A phenylalanine near the end of the chain stands out at this site, a lone greasy ring in a tail rich in charged and polar residues. It belongs to an RNA-binding protein from Piscirickettsiaceae, possibly just one domain of it, and the binder designed against it was a 121-residue nanobody. All structures and binding effects described here were predicted by computer, and none was measured at the bench.

Target: MALTIQQKKALRGLAHHLNPVIQIGAKGVTDALMDELNSTLDHHELIKIRINEGDREERKAIIEAVVNATGAELVQSIGKVFVLFRRNPEKKDSDFAQLR

Starting nanobody: QVQLVESGGGLVQAGDSLRLSCAASGLTFSDYIMGWFRQAPGREREFVASINGDGSTTYGTDSVKGRFAISRDNAKNTMYLQMNSLKPEDTAVYYCAALDESIYTERKLYWGQGTQVTVSS

The predicted pose of the binder on its target:
């Protein structure tokens, strides 16, 4: 199910303090990037990503491609960073389950 | 094992103040983003405030920011929420949360059991 407005606000409050853990460089959305994104989302569920290259329209296109390919929820996009959330159902209730 | 224990809730009148505490154990407290959330009956859990290890803070709404103050004491492994000018709409169970900032361990979001705050008019 898609995140509600309140769930996104909750995640933004936590994500504000996070550092980017993945950087997208000049090569854009590669198979290696997608492998890293999926693995990182499975382990951390809430991650911040920095896009190092491209103008606003190019960054928007990259974000859209990543969201579609990962199935993650886009929590926030500000400047060159964006935040993704994807629940890993194999994880127990100790993580983000309480937000739902 | 990580444990978060909230305290300081209770029944108060509109306009009163309360101070909530969250005592943390089983973690390196300064490495965690700490936060307060609240949940009223029939509503989803709402973000109230957060504070990182260096003391930087974020608040959920302007109304909360003007009345509530989050703080932490890393030496005591304790986070606080000072709530002033309480209103009936602040009635909720208040939850402490802890989020590991590290990328070198599996990230987890931990929750306390909650403390009830009830504000009567």
């Amino acid at each position: 199910m898609a995140l509600t407005i309140q769930q996104k606000k909750a995640l933004r409050g936590l994500a504000h303090h996070l550092n980017p853990v993945i950087q997208i460089g000049a090569k854009g959305v590669t198979d290696a990037l997608m492998d890293e994104l999926n693995s990182t989302l499975d382990h951390h569920e809430l991650i911040k990503i920095r896009i190092n290259e491209g103008d606003r329209e190019e960054r928007k296109a990259i974000i859209e491609a990543v969201v579609n390919a990962t199935g993650a929820e886009l929590v926030q996009s500000i400047g060159k960073v964006f935040v993704l959330f994807r629940r890993n159902p194999e994880k127990k209730d100790s993580d983000f389950a309480q937000l739902r | 094992q990580v444990q978060l224990v909230e305290s300081g809730g209770g029944l108060v009148q509109a306009g009163d103040s309360l101070r909530l505490s969250c005592a943390a154990s089983g973690l390196t407290f300064s490495d965690y983003i700490m936060g307060w959330f609240r949940q009223a009956p029939g509503r989803e859990r709402e973000f109230v405030a957060s504070i990182n290890g260096d003391g930087s803070t974020t608040y959920g709404t302007d109304s909360v920011k003007g009345r509530f103050a989050i703080s932490r004491d890393n030496a005591k492994n304790t986070m606080y929420l000072q709530m002033n000018s309480l209103k009936p709409e602040d009635t909720a169970v208040y939850y402490c949360a802890a989020l590991d900032e590290s990328i070198y361990t599996e990230r987890k979001l931990y929750w306390g059991q909650g403390t009830q705050v009830t504000v009567s008019s």

Numbering runs sequentially along each chain, without an antibody scheme. Every swap was in the nanobody, and each candidate was compared with the parent, meaning the best design up to that point. The starting design could not be placed on the target with any confidence.

L109I, in CDR3, was predicted to impair binding. Isoleucine keeps leucine's size and greasiness but branches closer to the backbone. Neither version had a dependable position on the target, so there were no contacts to explain the difference.

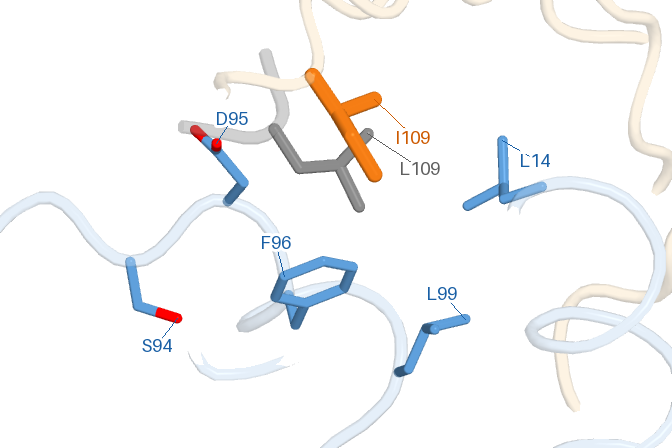
L109I near target Leu14, Phe96 and Leu99, with the old side chain gray, the new one orange and target residues blue. The close-ups each come from a single predicted structure, whose polar contacts are dashed; a bond that most other predictions lack is treated as absent in the text.

S56N/L109P came out behind in the prediction. It put an amide in CDR2 and a proline, which stiffens the backbone and removes its NH, in CDR3. The binding mode stayed uncertain, and neither swap could be singled out.

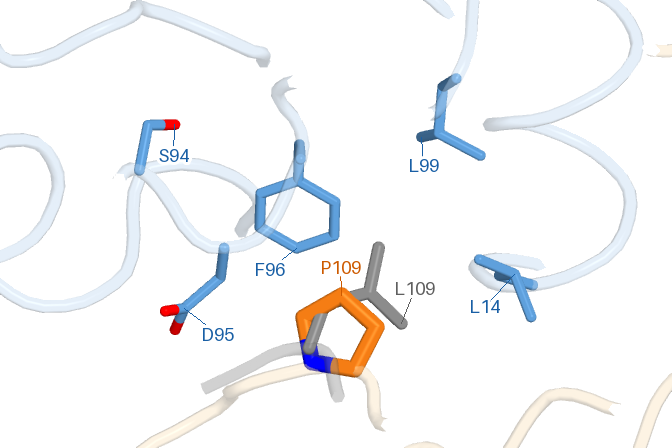
L109P with target Leu14, Ser94, Asp95, Phe96 and Leu99.

With S50H/R107L, predicted binding was reduced. A small hydroxyl in CDR2 became a ring, and a long cation in CDR3 became a hydrocarbon. Again there was no reliable complex from which to read a cause.

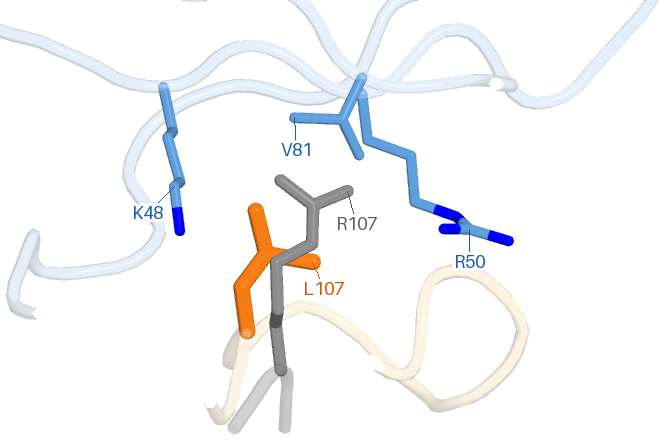
R107L near target Lys48, Arg50 and Val81, with the old binder laid onto the new pose.

N52Q/T105Y was predicted to be harmful. Lengthening a CDR2 amide and adding an aromatic ring to CDR3 left the nanobody without a settled placement, and the starting design remained the parent.

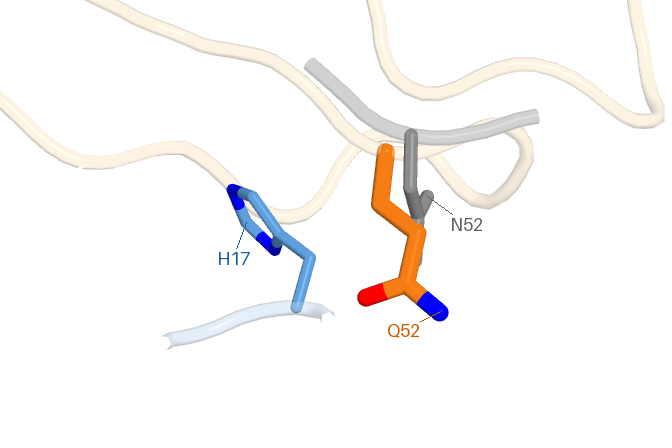
N52Q beside target His17.

E101A was predicted to improve binding, and it became the parent. The nanobody now had a credible position, with Ala101 of CDR3 just grazing target Leu18. So light a touch hardly explains the gain. More likely, the glutamate had been a liability, since a carboxylate is costly to bring against a greasy side chain.

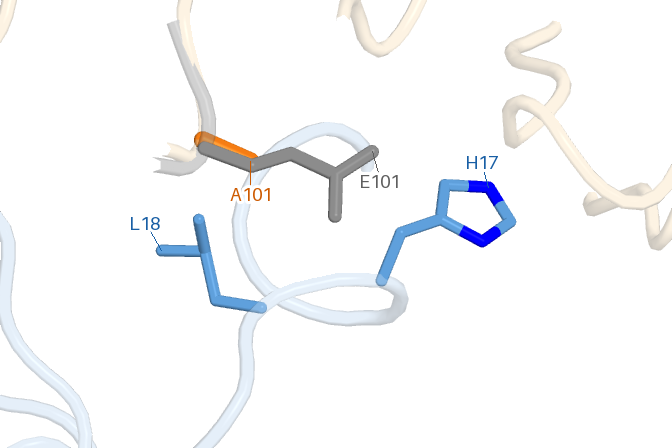
E101A with target His17 and Leu18.

R107T was predicted to diminish binding sharply. In the parent, Arg107 lay against target Leu18 and His44, hydrogen bonded through its backbone to His44 and Lys91, and reached the backbone of Leu46 with its side chain. With threonine, the complex lost its defined arrangement. Arginine offers a long stem for packing and hydrogen bond donors at the tip, and a short, branched residue presumably could not do both jobs.

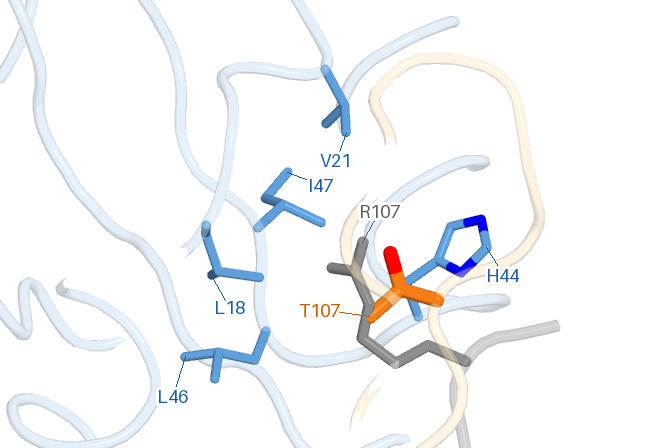
R107T among target Leu18, Val21, His44, Leu46 and Ile47.

S102Q/R107Y came out far behind in the prediction, with no trustworthy placement. Ser102 of CDR3 had only brushed target His44, so the loss of Arg107 was the likelier cause, though the pair did not prove it. Tyrosine has bulk, but its rigid ring and single hydroxyl are a poor copy of a flexible chain ending in a guanidinium.

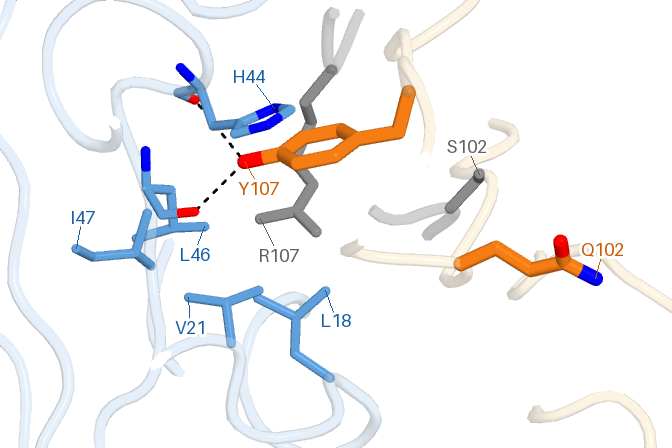
S102Q/R107Y with target Leu18, Val21, His44, Leu46 and Ile47.

For I51V/R107D, predicted binding was greatly reduced, and the binding mode again dissolved. Ile51 of CDR2 had made only marginal contact with target His17. Aspartate at 107 was the more drastic change, being short and unable to donate the hydrogen bond that arginine had given the Leu46 backbone.

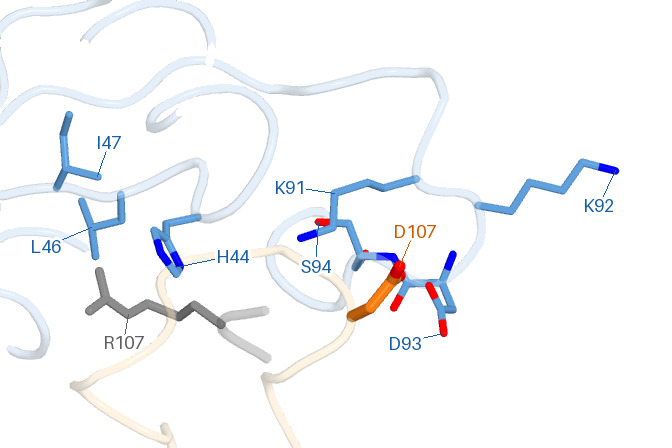
R107D near target His44, Leu46 and Lys91, with the variant laid onto the earlier design's pose.

I33W/S50A was predicted to be very harmful. Ile33 of CDR1 had rested against target His17 and Leu18, while Ser50 had hydrogen bonded to His17 and the backbone of Gly13. The candidate had no convincing fit. Tryptophan may have been too large, and alanine lacked the hydroxyl for those bonds; either could have been responsible.

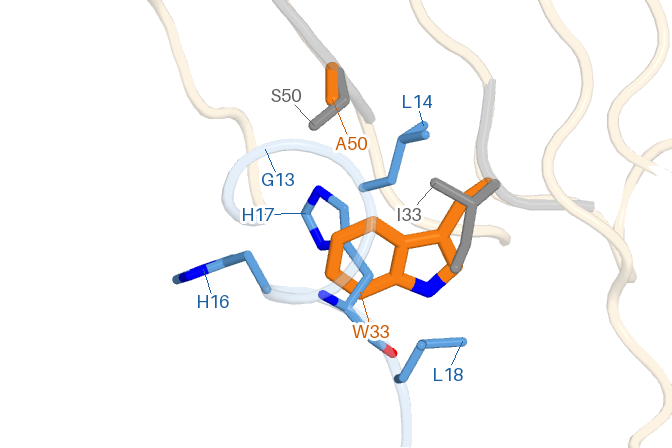
I33W/S50A near target Gly13, His17 and Leu18, with the variant laid onto the earlier design's pose.

E106P/K108R was predicted to boost binding and was carried forward. In CDR3, Glu106 gave up a salt bridge with target Lys91, and the proline settled against His43 instead. Arg108 kept the salt bridge that lysine had made with Asp93, while Arg107 gained a backbone-to-backbone hydrogen bond with His43. Proline may have held the loop in a shape suited to that bond, although the swaps were not tested apart.

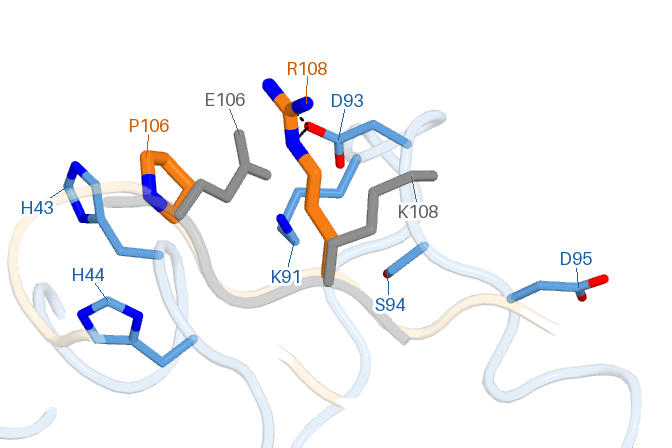
E106P/K108R with target His43, His44, Lys91 and Asp93.

L109V was predicted to impair binding severely. Leu109 had been nestled against target Leu14 and Phe96, and with valine the nanobody no longer docked reliably. Valine is hydrophobic too, but it is shorter and branches next to the backbone, which suggested that reach and shape mattered here as well as greasiness.

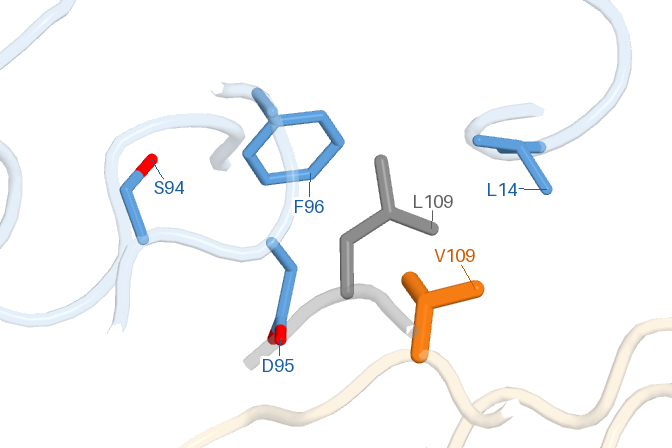
L109V beside target Leu14, Ser94, Asp95 and Phe96.

S50Y/T58Q fell far behind the parent in the prediction. Ser50 had been hydrogen bonding with target His17 and the Gly13 backbone, and Thr58, also in CDR2, had leaned on His16. No clear complex survived the enlargement of both. A serine that reaches the backbone of a helix probably sits too close to leave room for tyrosine, though the glutamine may have contributed.

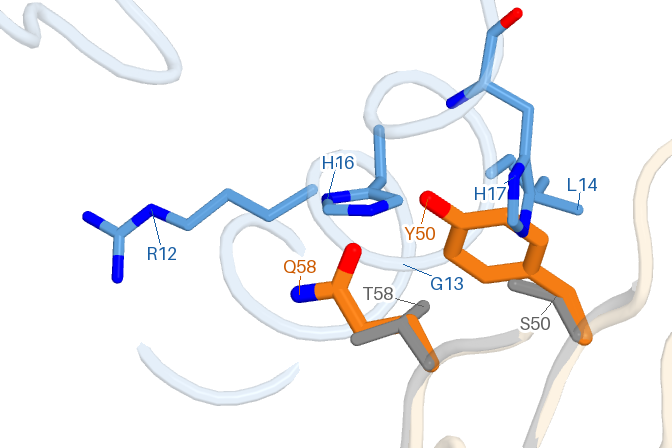
S50Y/T58Q near target Gly13, His16 and His17, with the variant laid onto the earlier design's pose.

R108G/L109V was predicted to diminish binding greatly. Glycine removed the side chain that had paired with target Asp93, valine shortened the one touching Leu14 and Phe96, and the placement became unreliable. Since L109V had done that much alone, this said little about glycine.

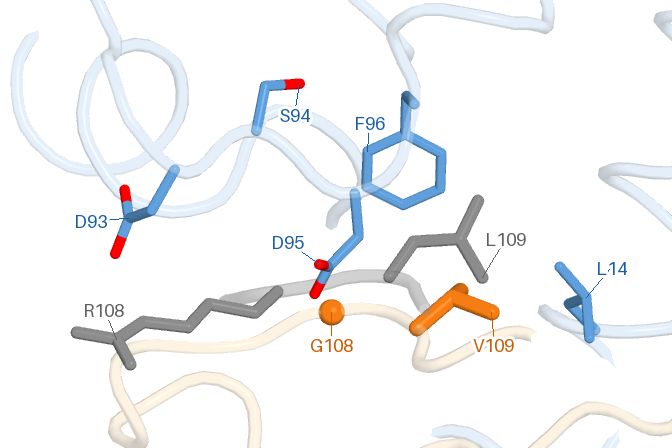
R108G/L109V with target Leu14, Asp93 and Phe96.

With L109R, predicted binding was much reduced. Arginine had ample length, and target Asp95 was nearby, yet no well-defined complex formed. The likely trouble was putting a charged group where leucine had met the nonpolar faces of Leu14 and Phe96.

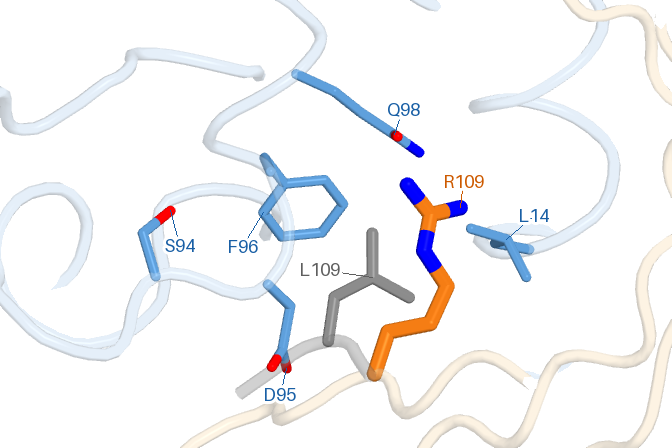
L109R near target Leu14, Asp95, Phe96 and Gln98.

A101K/R107Q was predicted to be strongly harmful. The nanobody shifted on the target, with Lys101 skimming His17 and Leu18 and Gln107 making only a glancing contact with Asp95. Arginine's network around His43, His44, Leu46 and Lys91 was gone. So were the contacts of binder Thr58 with His16, Pro106 with His43 and Arg108 with Asp93. This fitted the idea that Arg107 anchored the whole arrangement, though the lysine may have shared the blame.

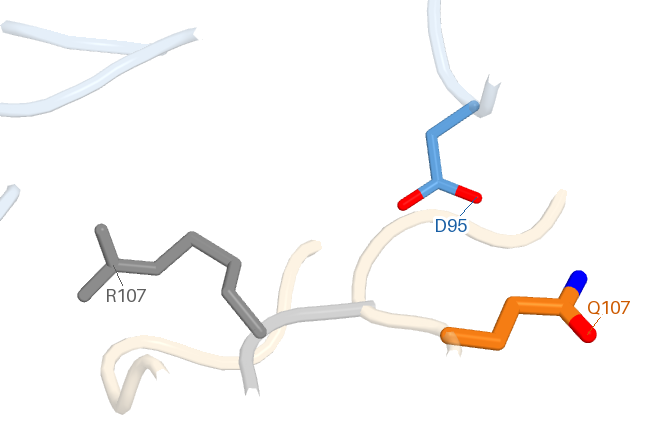
R107Q near target Asp95, with the old binder laid onto the new pose.

I103R/R108K came out behind in the prediction. Ile103 of CDR3 had sat against target Val21, whereas arginine only brushed Val21 and His44. Lys108 still touched Asp93 but made no salt bridge, and Arg107 lost its backbone bond with His43. A charged side chain seemed a poor partner for the valine, but the cost could not be divided between the swaps.

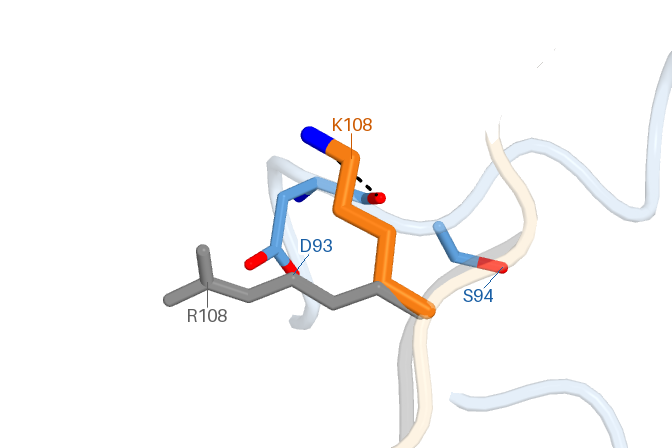
R108K with target Asp93 and Ser94.

L99M/I103Y was predicted to improve binding by a wide margin and became the parent. The binder's Leu99, in CDR3, had touched only target Leu14; methionine, longer and more flexible, also reached Leu18, Leu46 and Phe96. Tyr103 kept the contact with Val21, added His44 and Ile47, and hydrogen bonded to the backbones of Asn19 and Lys48, while its own backbone bonded to His44. Arg107 also came to rest against Phe96.

Both swaps made chemical sense. Methionine can bend into an irregular hydrophobic hollow, and tyrosine can cover a nonpolar surface while its hydroxyl satisfies exposed backbone groups. The gain belonged to the pair, as neither was tried alone.

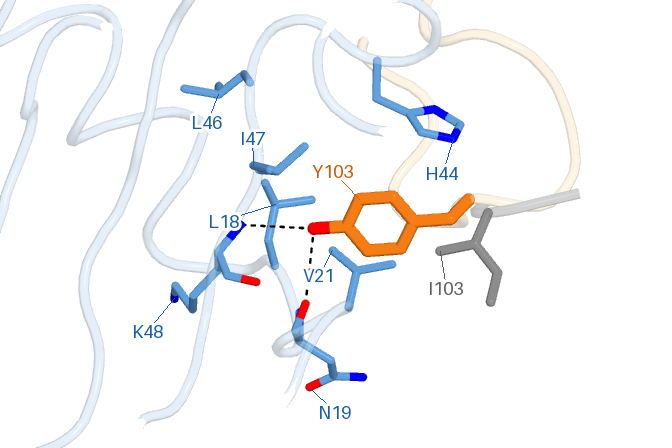
I103Y among target Asn19, Val21, His44, Ile47 and Lys48.

Y104E/R108K was predicted to be helpful, and both swaps were kept. Neither tyrosine nor glutamate at CDR3 position 104 had a lasting contact with the target. Lys108 stayed against Asp93 but gave up arginine's salt bridges with Asp93 and Asp95. Meanwhile, binder Arg107 gained a hydrogen bond to the His44 backbone, and Leu109 left Leu14, met Ser94 and formed a backbone-to-backbone bond with Asp93.

The loop seems to have reseated against the target's tail, which may have outweighed the lost salt bridges. R108K had now appeared in both a losing and a winning pair, so lysine could not be called better in itself.

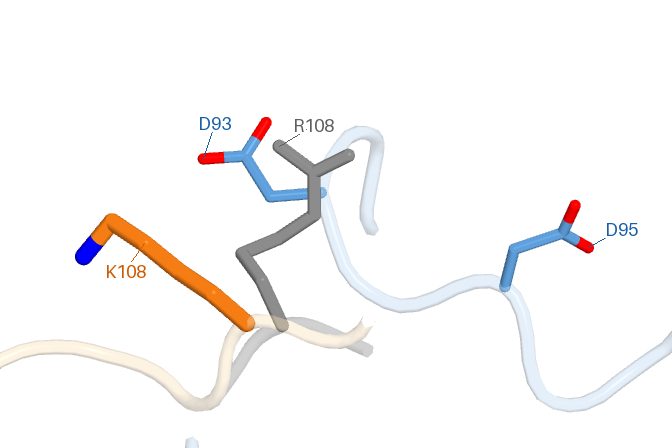
R108K with target Asp93 and Asp95.

L109H was predicted to impair binding heavily. Leu109 had been lying along target Ser94, Asp95 and Phe96, with backbone-to-backbone hydrogen bonds to Asp93 and Asp95. Histidine could in principle make the same backbone bonds, yet the complex lost its definition. Its flat, polar ring probably failed to supply the packing that held this stretch in place.

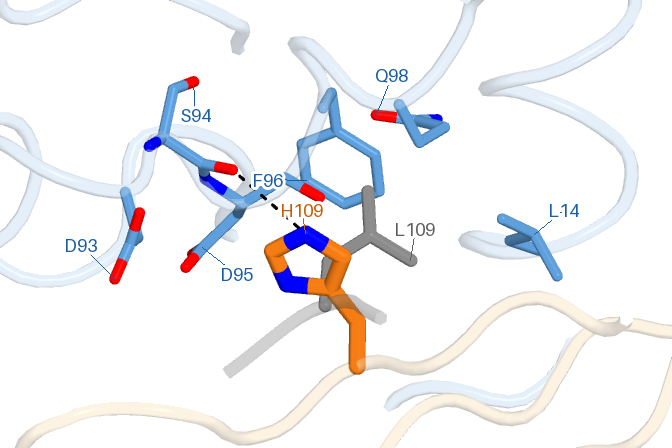
L109H near target Leu14, Asp93, Asp95 and Phe96.

The best design overall was the one produced by Y104E/R108K. It carried L99M/E101A/I103Y/Y104E/E106P relative to the start, with position 108 back at its original lysine. It came out far ahead of the starting design in the prediction, and its modelled interface was confident.

Final nanobody: QVQLVESGGGLVQAGDSLRLSCAASGLTFSDYIMGWFRQAPGREREFVASINGDGSTTYGTDSVKGRFAISRDNAKNTMYLQMNSLKPEDTAVYYCAAMDASYETPRKLYWGQGTQVTVSS

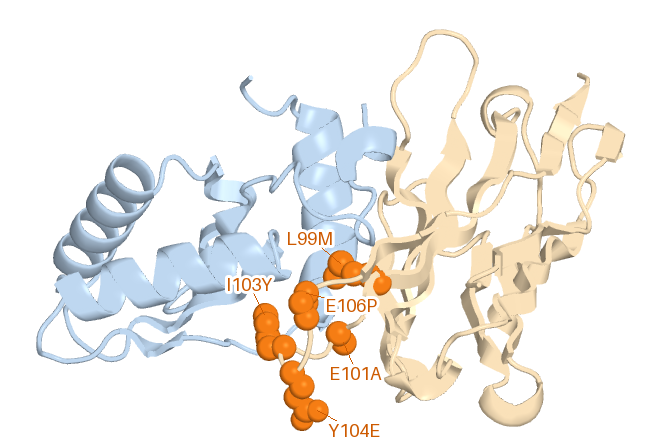
The whole final complex, with the target pale blue, the binder pale orange and the side chains that differ from the start as orange spheres.

For this target, the predictions favored a CDR3 that combined hydrophobic packing with hydrogen bonds to exposed backbone. Arginine at binder position 107 was central, lying against target Leu18, His44 and Phe96 and bonding to His43, His44, Leu46 and Lys91. Position 109 favored leucine beside Phe96, over isoleucine, valine, arginine or histidine. Methionine at 99, against the patch formed by Leu14, Leu18, Leu46 and Phe96, was favored together with tyrosine at 103, between Val21 and Ile47. Alanine suited 101, and proline at 106 fitted against His43. Either lysine or arginine served at 108 next to Asp93, and salt bridges there and at 106 proved dispensable.

Outside CDR3, the predictions favored leaving binder Ile33, Ser50, Asn52 and Thr58 as they were, around target His16 and His17, though these were only changed in pairs. The framework contributed as well, without being tested: Phe37 and Phe47 lay against the target helix bearing Ala10, Glu44 hydrogen bonded to Thr4, Arg45 to Gln98, and Trp111 to the Asp95 backbone. The things to avoid, going by the predictions, were replacing Arg107, putting a shorter or polar side chain at 109, restoring the acid at 101, and probably adding bulk where the binder met the target's Gly13 and His17.